Scientist: Which surface of the target does this binder cover, and what is it made of?

Colleague: The target is a bacterial holo-[acyl-carrier-protein] synthase, the enzyme that attaches the phosphopantetheine arm to acyl carrier protein. The binder, a nanobody, sits mainly on two stretches of it. One runs T90, N91, L92, F93, P94, I95, S96, a loop that is mostly greasy, with exposed backbone. The other is E65 to S69, where an acidic residue leads into F66 and I68. Charged residues dot the rim: R3, K75, D81 and D89.

Scientist: Here are the two chains, numbered sequentially from the first residue shown, so the nanobody numbers follow no antibody scheme.

Target: MIRTGTDIVEVNRVRKIIKSYGNKFLSKIFTKAEIVYCNSQRDPAVHFAGKFSAKESIKKALSKEFRISSLKFNKLSILNDDNGRPYLDTNLFPISNLDISISHTKTHAISVAILSNA
Starting nanobody: QVQLVESGGGLVQAGGSLRLSCAASGFTGRITSAGWYRQAPGKEREFVAAINWEEGDTYYADSVKGRFTISRDNAKNTVYLQMNSLKPEDTAVYYCAVRARSYGPGSRGRVYWGQGTQVTVSS

A model of the two together, with the target as the first chain:
């Protein structure tokens, strides 16, 4: 069984929302660790957009059986390894194989999530 | 070698209750999360409930929220599922799943599955 999710996010949309709502927006969507990481980057909005896109992709990849309506985005944590590669912190619940990838330009972030039972 | 043993399944009338247990043994690492899944005949396995091991945060499928309660006993490496107000639609084989990290904070850990316990809810 393989399930996929993909999502694309306009960076300027994220930049405008952050300007308008600040930490109210950020704390609803992101963990403290994610906020610290993104704010340490040259263009924080690009990195916030990437992680937000990844969370949307994860939600899409989860089946109806997971019923993620009760799973809030700030309970998902997209961390980065020593090489800067993103990964989902899977301490929330056991998921066999959930892999993510994020890419971006100055204007857009895109992500993919792949859930497999293998 | 890790073993997960489910117990507490059986036959119950609609509206009744059952309590499932899953005892995990043989770990060389730490449990980071645990959960319950179920599979009815002819259907795909579906998520039921999960618990974050350290923080104790719980998560439920919408179909069971308010009726089922997941809990754990850290000392016994055991996860429980209290199932109340059971419906015929809850009839399935219930599987315990545990993610355990064997080494290092950067490790994703490995997911282990129990053999399943049958729950049958008659109308």
């Amino acid at each position: 069984m393989i399930r996929t999710g993909t999502d694309i996010v306009e960076v300027n949309r994220v930049r405008k929302i952050i300007k308008s709502y600040g930490n109210k927006f950020l704390s609803k969507i992101f963990t403290k660790a994610e906020i610290v990481y993104c704010n340490s980057q040259r263009d924080p909005a690009v990195h916030f957009a990437g992680k937000f896109s990844a969370k949307e992709s994860i939600k899409k990849a989860l089946s109806k059986e997971f019923r993620i309506s009760s799973l809030k985005f700030n309970k998902l944590s997209i961390l980065n390894d020593d090489n800067g590669r993103p990964y989902l912190d899977t301490n929330l619940f056991p998921i066999s194989n959930l892999d993510i990838s994020i890419s971006h330009t100055k204007t857009h972030a895109i992500s993919v999530a792949i859930l497999s039972n293998a | 070698q890790v073993q997960l043993v489910e117990s507490g399944g059986g036959l119950v009338q609609a509206g009744g209750s059952l309590r499932l247990s899953c005892a995990a043994s043989g770990f060389t690492g730490r449990i980071t999360s645990a959960g319950w899944y179920r599979q009815a005949p002819g259907k795909e396995r579906e998520f039921v409930a999960a618990i974050n091991w350290e923080e104790g945060d719980t998560y439920y499928a919408d179909s069971v929220k308010g009726r089922f309660t997941i809990s754990r006993d850290n000392a016994k490496n055991t996860v429980y599922l209290q199932m109340n107000s059971l419906k015929p639609e809850d009839t399935a084989v219930y599987y315990c799943a545990v993610r355990a990290r064997s080494y290092g904070p950067g490790s994703r850990g490995r997911v282990y599955w129990g053999q399943g316990t049958q729950v049958t809810v008659s109308s």

Colleague: One caution applies to everything below: the structures and the outcomes alike come from a prediction model, and no assay has measured any of this binding. In the starting model, binder residues S33 and A50 lie against target F93, A97 and V111 against P94, and Y37 and F47 against F66. Binder E44 pairs with target R3, and binder D57 with target K75.

Scientist: The first trial pairs G35→V in CDR1 with Y59→E in CDR2. Could you advise me whether G35→V plus Y59→E weakens or strengthens the binder's predicted grip?

Colleague: It weakens it, by a large predicted margin, so the starting design stays the reference. There, Y59 lies on target L71 and L92, and G35 only grazes P94. The variant has no reliably predicted pose, so its new contacts can't be read. A likely factor is that glutamate puts a charge where an aromatic ring met greasy residues, though G35→V may share the blame.

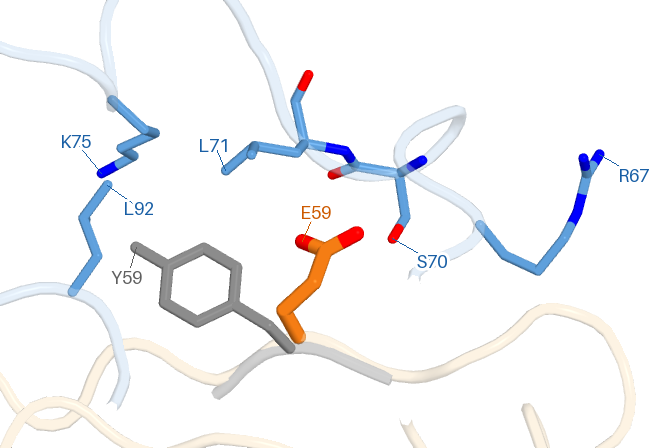
Close-up of Y59→E laid onto the earlier design's pose, with the old side chain gray, the new one orange and target residues R67, S70, L71, K75 and L92 blue. Throughout, dashed lines are the polar contacts of just the one model drawn; the text goes by what most predictions agree on, which may be fewer bonds.

Scientist: Next come two CDR2 mutations, I51→R and D57→T. Choose one label for the pair: beneficial, detrimental or neutral.

Colleague: Detrimental, and strongly so in the predictions; the reference is unchanged. D57 forms a salt bridge with target K75, while I51 makes only slight contact with L92. The model can't place the variant with confidence. Threonine carries no charge, so it can't replace the salt bridge, which probably matters here. How much the new arginine adds to the damage is not separable.

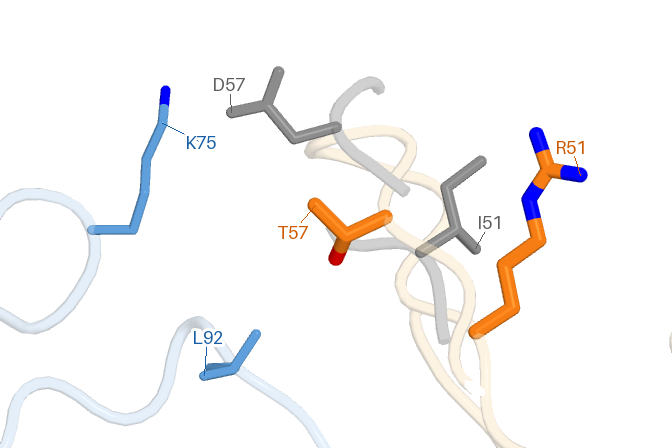
Close-up of D57→T and I51→R, with target residues K75 and L92.

Scientist: The third trial joins G35→M in CDR1 to N52→F in CDR2. Which describes this variant better: a stronger predicted binder than the reference, or a weaker one?

Colleague: A weaker one, far weaker as modelled, so the reference holds. The side chain of N52 hydrogen-bonds to the backbone of target N91, and G35 sits close to P94 with little contact. No trustworthy pose emerges for the variant. Phenylalanine's side chain can't make a hydrogen bond like asparagine's, which may explain part of the loss; the large methionine replacing G35 may explain the rest.

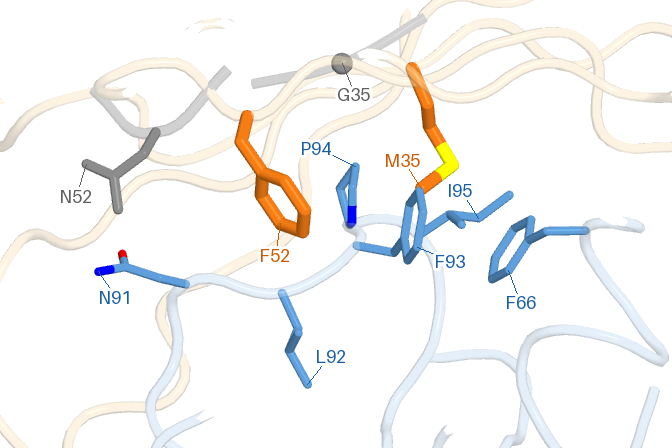
Close-up of N52→F and G35→M, with target residues F66, N91, L92, F93, P94 and I95.

Scientist: Now A50→T and I51→V, neighbors in CDR2. Could they give the binder a tighter hold on the target?

Colleague: No, a looser hold is predicted, a plain loss rather than a large one. The starting design is still the reference. A50 rests on target F93, and I51 just reaches L92. The variant's pose is too uncertain to interpret. Both mutations are small, but threonine is bulkier and more polar than alanine, which could disturb the fit against F93. That is a tentative reading, since the two changes come together.

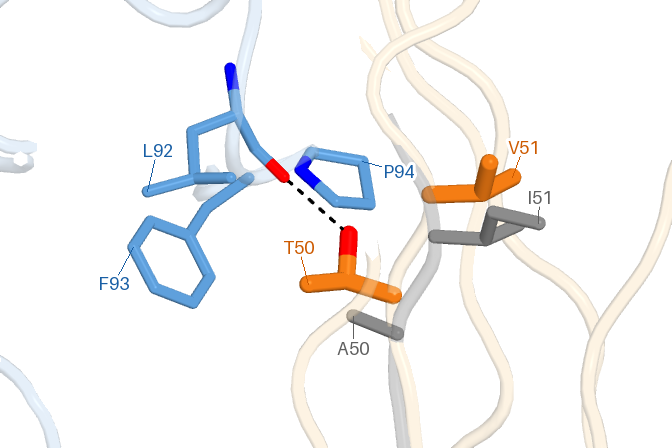
Close-up of A50→T and I51→V, with target residues L92, F93 and P94.

Scientist: The next trial returns to position 59 with Y59→A, alongside T32→S in CDR1. Does this pair weaken or strengthen the predicted grip?

Colleague: It weakens it greatly, according to the model, and the reference stays put. T32 has only a glancing contact with target N91, whereas Y59 covers L71 and L92. Again the variant lacks a dependable pose. Alanine offers much less greasy surface than tyrosine, so lost coverage is a reasonable suspect, with T32→S not ruled out.

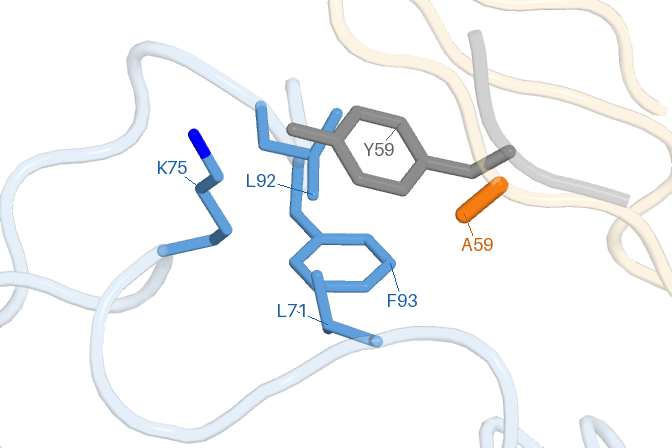
Close-up of Y59→A, with target residues L71, K75, L92 and F93.

Scientist: Here is a mutation on its own: S33→G in CDR1. Beneficial, detrimental or neutral?

Colleague: Detrimental, with a large predicted drop, and the reference is kept. S33 lies against target F93. Since nothing else changes, the loss belongs to this position. Glycine has no side chain to fill that space and also makes the backbone more flexible; either could contribute. The variant's own contacts can't be described, because its pose is not predicted with confidence.

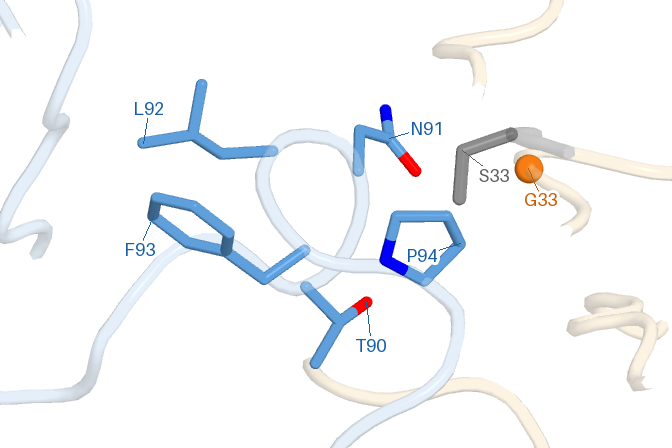
Close-up of S33→G, with target residues T90, N91, L92, F93 and P94.

Scientist: Position 59 comes up again, this time with Y59→V alone. Is the variant a stronger predicted binder than the reference, or a weaker one?

Colleague: A stronger one, by a clear predicted margin, so V59 is carried forward and this variant becomes the reference. Tyrosine's contacts with target L71 and L92 give way to valine against I68. Elsewhere, R99 now bonds with D89 and N91, while N52 touches N91 but loses its hydrogen bond to that residue's backbone. R108 also loses its salt bridge with target D99. Valine is compact and greasy, which plausibly suits I68: it avoids glutamate's charge and keeps more surface than alanine.

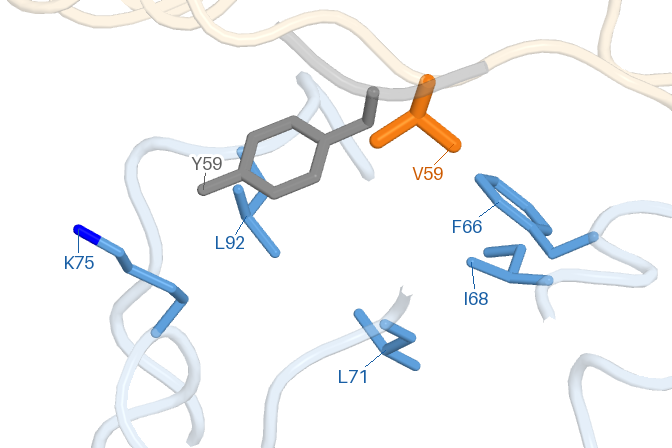
Close-up of Y59→V, with target residues F66, I68, L71, K75 and L92.

Scientist: With V59 in place, the following trial has I51→N in CDR2 and R101→H in CDR3. Could that tighten the hold?

Colleague: No, the model expects a much looser hold, and the V59 design remains the reference. In it, R101 forms a salt bridge with target D89, and I51 brushes N91 and L92. The variant gives no pose firm enough to read. Histidine is shorter than arginine and often uncharged near neutral pH, so a weakened pairing with D89 is a fair inference. I51→N also swaps a greasy side chain for a polar one, and the two effects can't be split.

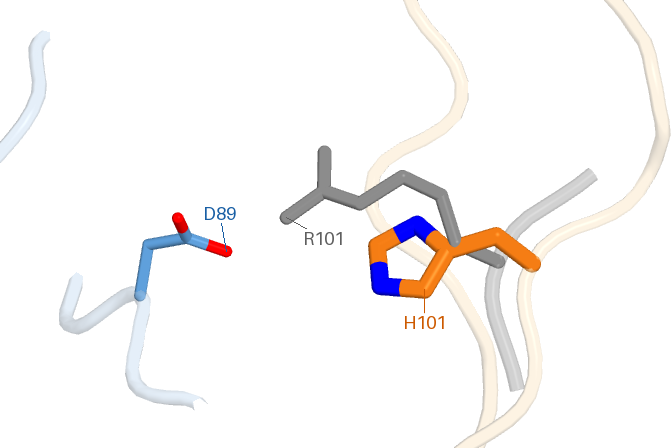
Close-up of R101→H laid onto the earlier design's pose, with target residue D89.

Scientist: Then R99→Q and R101→K, both in CDR3. Do they weaken or strengthen the predicted grip?

Colleague: They strengthen it plainly, in the model's view. Both are kept, and the reference now carries V59, Q99 and K101. K101 preserves the salt bridge with target D89. Q99 gives up R99's own bond with D89 and its hydrogen bond to N91, but its side chain bonds to the backbone of T90 and it stays against P94. R45 also gains a salt bridge with E65. Perhaps one positive charge facing D89 is enough, leaving position 99 free for a neutral, polar side chain. The trial does not show which mutation matters more.

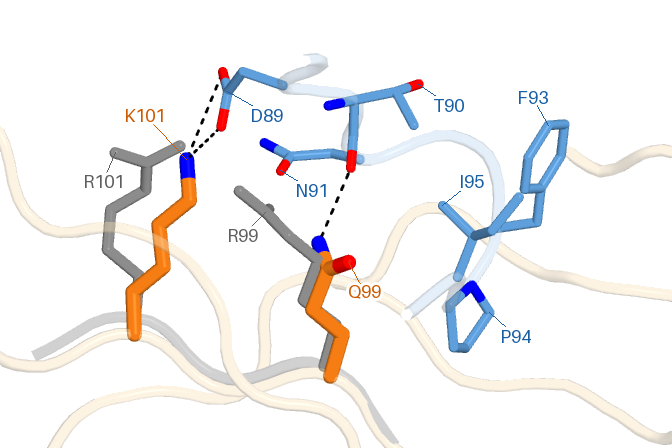
Close-up of R99→Q and R101→K, with target residues D89, T90, N91, F93, P94 and I95.

Scientist: Two tryptophans come next: S33→W in CDR1 and D57→W in CDR2. Which label fits: beneficial, detrimental or neutral?

Colleague: Detrimental, with a large predicted loss, so the reference does not move. S33 now touches target N91, F93 and P94, and D57 still pairs with K75. The model settles on no clear pose for the variant. Tryptophan is far larger than serine, and at position 57 it removes the charge that answers K75. Either change could hurt, and the trial can't rank them.

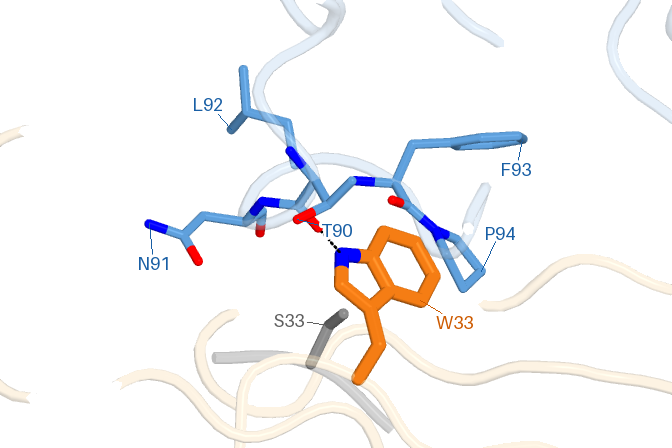
Close-up of S33→W, with target residues T90, N91, L92, F93 and P94.

Scientist: The next pair is A34→P in CDR1 with A97→L in CDR3. Is this a stronger predicted binder than the reference, or a weaker one?

Colleague: A weaker one by a wide predicted margin; the reference stands. This variant does have contacts to read. L97 still lies on target P94, as A97 does, while P34 has no steady contact. T32 and K101 pick up N91, and V59 picks up F93. Against that, Y37, R45 and F47 all lose their contacts with E65. The loosened hold around E65 fits the poor result, but the contacts don't show which mutation causes it.

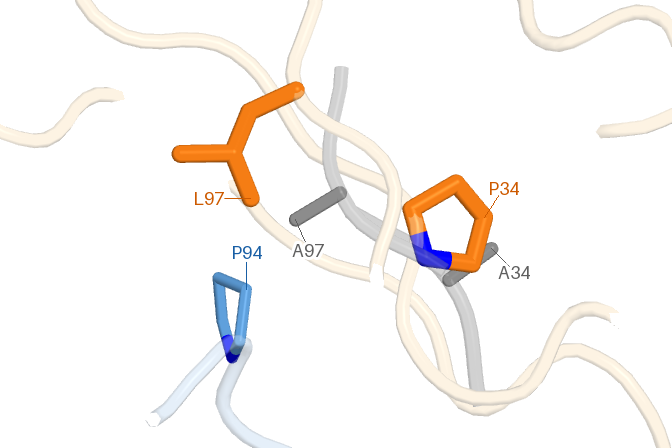
Close-up of A97→L and A34→P, with target residue P94.

Scientist: Now G35→K in CDR1 and G106→S in CDR3. Could these give a tighter hold?

Colleague: No, a far looser one is predicted, and the reference is retained. G35 makes slight contact with target P94, and G106 has no steady contact at all. The variant can't be posed reliably. A long, charged lysine beside a greasy proline is a likely problem, though the part played by G106→S remains unknown.

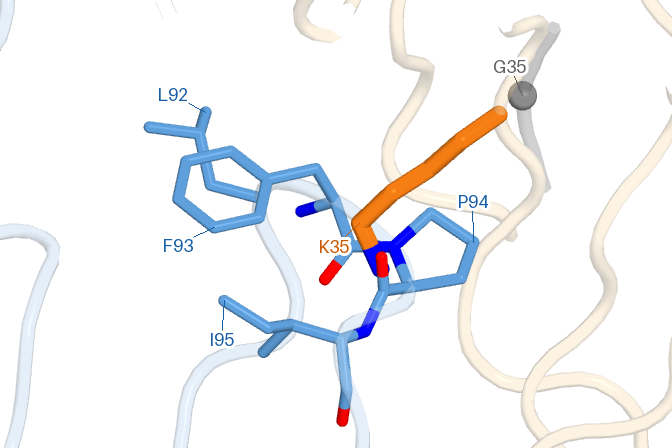
Close-up of G35→K laid onto the earlier design's pose, with target residues L92, F93, P94 and I95.

Scientist: S33→R in CDR1 is next, together with I51→V in CDR2. Does the predicted grip weaken or strengthen?

Colleague: It weakens severely in the predictions, leaving the reference as it was. S33 sits against target N91, F93 and P94; I51 only skims N91 and L92. No pose of the variant is predicted with any certainty. Arginine brings both bulk and charge to a spot held by a small serine, and that is the more likely culprit, since I51→V is a mild change. The pairing prevents a firm verdict.

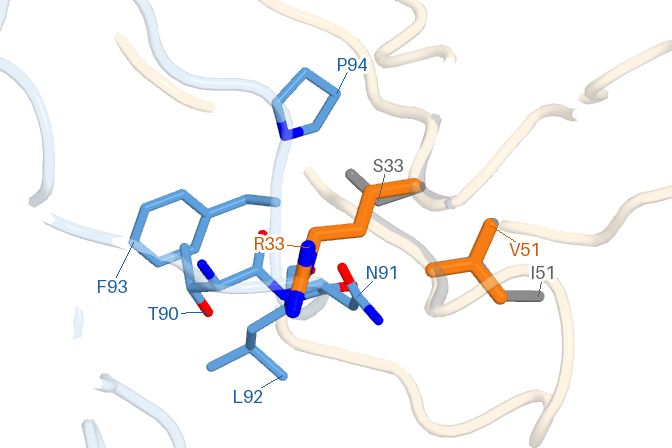
Close-up of S33→R and I51→V laid onto the earlier design's pose, with target residues T90, N91, L92, F93 and P94.

Scientist: A gentler change at 33 follows, S33→T, with N52→D in CDR2. Beneficial, detrimental or neutral?

Colleague: Detrimental, again with a large predicted drop, and the reference is unchanged. S33 keeps its contacts with target N91, F93 and P94, and N52 lies against N91. The variant's pose is not dependable. Threonine stays close to serine in character, so the negative charge that aspartate brings may matter more, but nothing here isolates it.

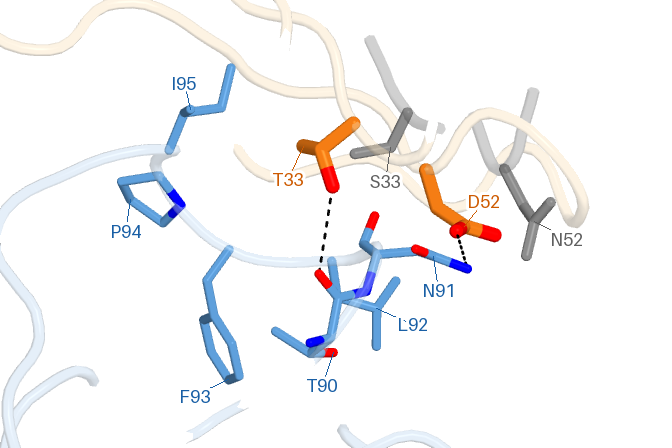
Close-up of S33→T and N52→D, with target residues T90, N91, L92, F93, P94 and I95.

Scientist: In CDR3, the next trial makes A97→M and V111→A. Stronger predicted binder, or weaker?

Colleague: Weaker, and by a lot as computed, so the reference stays. A97 rests on target P94, while V111 covers P94, I95 and S96. The model finds no convincing pose for the variant. The two changes shift bulk in opposite directions, adding it at 97 and removing it at 111, which may spoil the fit around P94. Their separate shares are unknown.

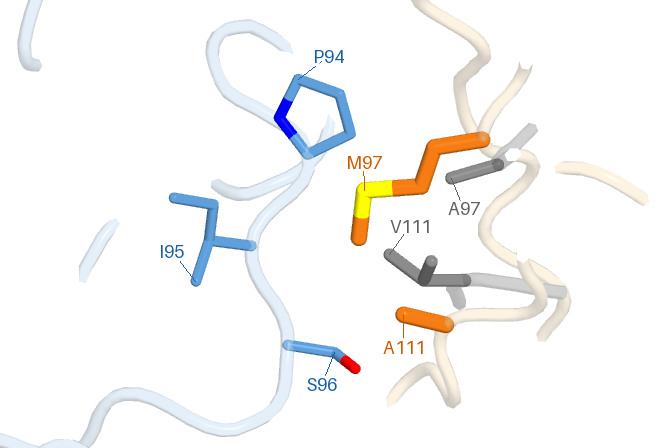
Close-up of V111→A and A97→M, with target residues P94, I95 and S96.

Scientist: T32→V in CDR1 and Q99→I in CDR3 come next. Could they tighten the hold?

Colleague: No, the predicted hold is much looser, and the reference remains. The side chain of Q99 hydrogen-bonds to the backbone of target T90 and also touches P94; T32 barely meets N91. The variant's pose is left unresolved. Isoleucine's side chain can't hydrogen-bond, so losing the link to T90 is a sensible explanation, with T32→V as a possible accomplice.

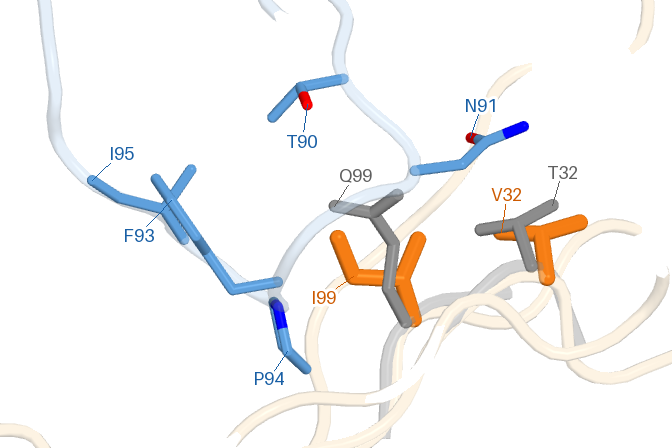
Close-up of Q99→I and T32→V laid onto the earlier design's pose, with target residues T90, N91, F93, P94 and I95.

Scientist: And R30→Y in CDR1 with G109→A in CDR3: does this pair weaken or strengthen the predicted grip?

Colleague: It strengthens it, plainly though not hugely, by the model's ranking. Y30 and A109 join V59, Q99 and K101 in the reference. Neither position has steady contact with the target before or after. The one gain is that Q99 now also hydrogen-bonds to the backbone of target I95. The contacts give no direct reason for the improvement, and credit can't be divided between the mutations.

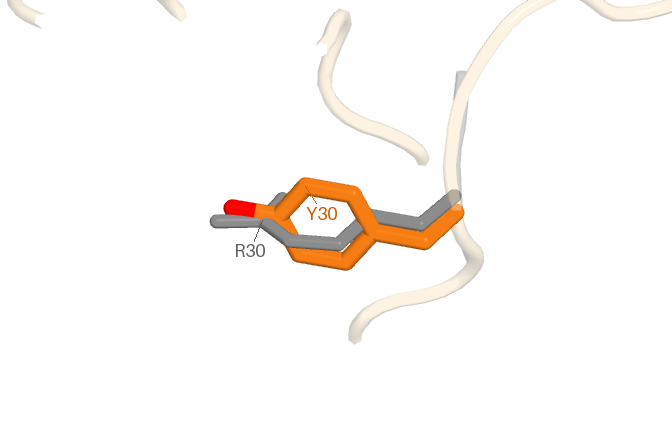
Close-up of R30→Y, with no target residue close enough to be drawn.

Scientist: So which design ends up best overall?

Colleague: This last one, predicted to be far better than the start, with a confidently modelled interface. It carries R30→Y, Y59→V, R99→Q, R101→K and G109→A.

Final nanobody: QVQLVESGGGLVQAGGSLRLSCAASGFTGYITSAGWYRQAPGKEREFVAAINWEEGDTVYADSVKGRFTISRDNAKNTVYLQMNSLKPEDTAVYYCAVQAKSYGPGSRARVYWGQGTQVTVSS

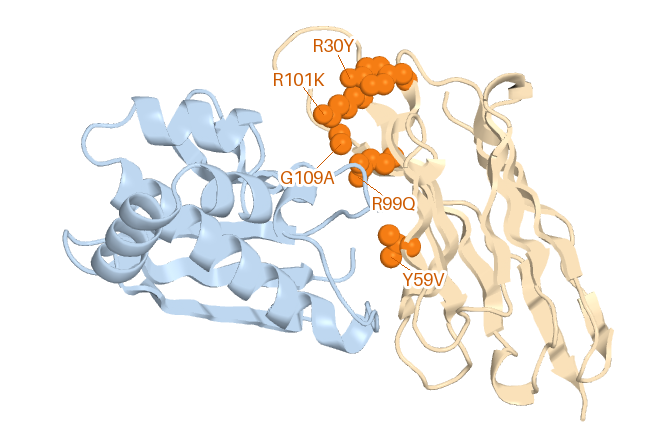
The whole final complex, target pale blue and binder pale orange, with the side chains that differ from the start shown as orange spheres.

Scientist: What, then, does this target want from a binder?

Colleague: Along N91 to S96, the predictions favor small side chains that fit closely. Serine at 33 is the clearest case: glycine alone fails there, and tryptophan, arginine and threonine fail in company. Alanine at 50 and 97 and valine at 111 also look worth keeping, though every change tested there is paired with another. The same doubt covers G35, where valine, methionine and lysine all do poorly, and I51, where arginine, asparagine and valine do.

Scientist: And the polar and charged positions?

Colleague: At 99, a neutral side chain that can hydrogen-bond to the loop's backbone is favored; glutamine fits, and isoleucine fares badly alongside T32→V. At 101, a positive charge facing D89 seems useful, from lysine or arginine. Aspartate at 57 should probably stay to meet K75, and asparagine at 52 to meet N91. Position 59 wants a compact, greasy side chain near I68: valine improves on tyrosine by itself, while alanine and glutamate do poorly in pairs. Around E65 and F66, the framework residues Y37, R45 and F47 are best left in place. What to avoid, as the predictions have it, is bulk or charge pushed against F93 and P94, and the loss of a charge that already has a partner.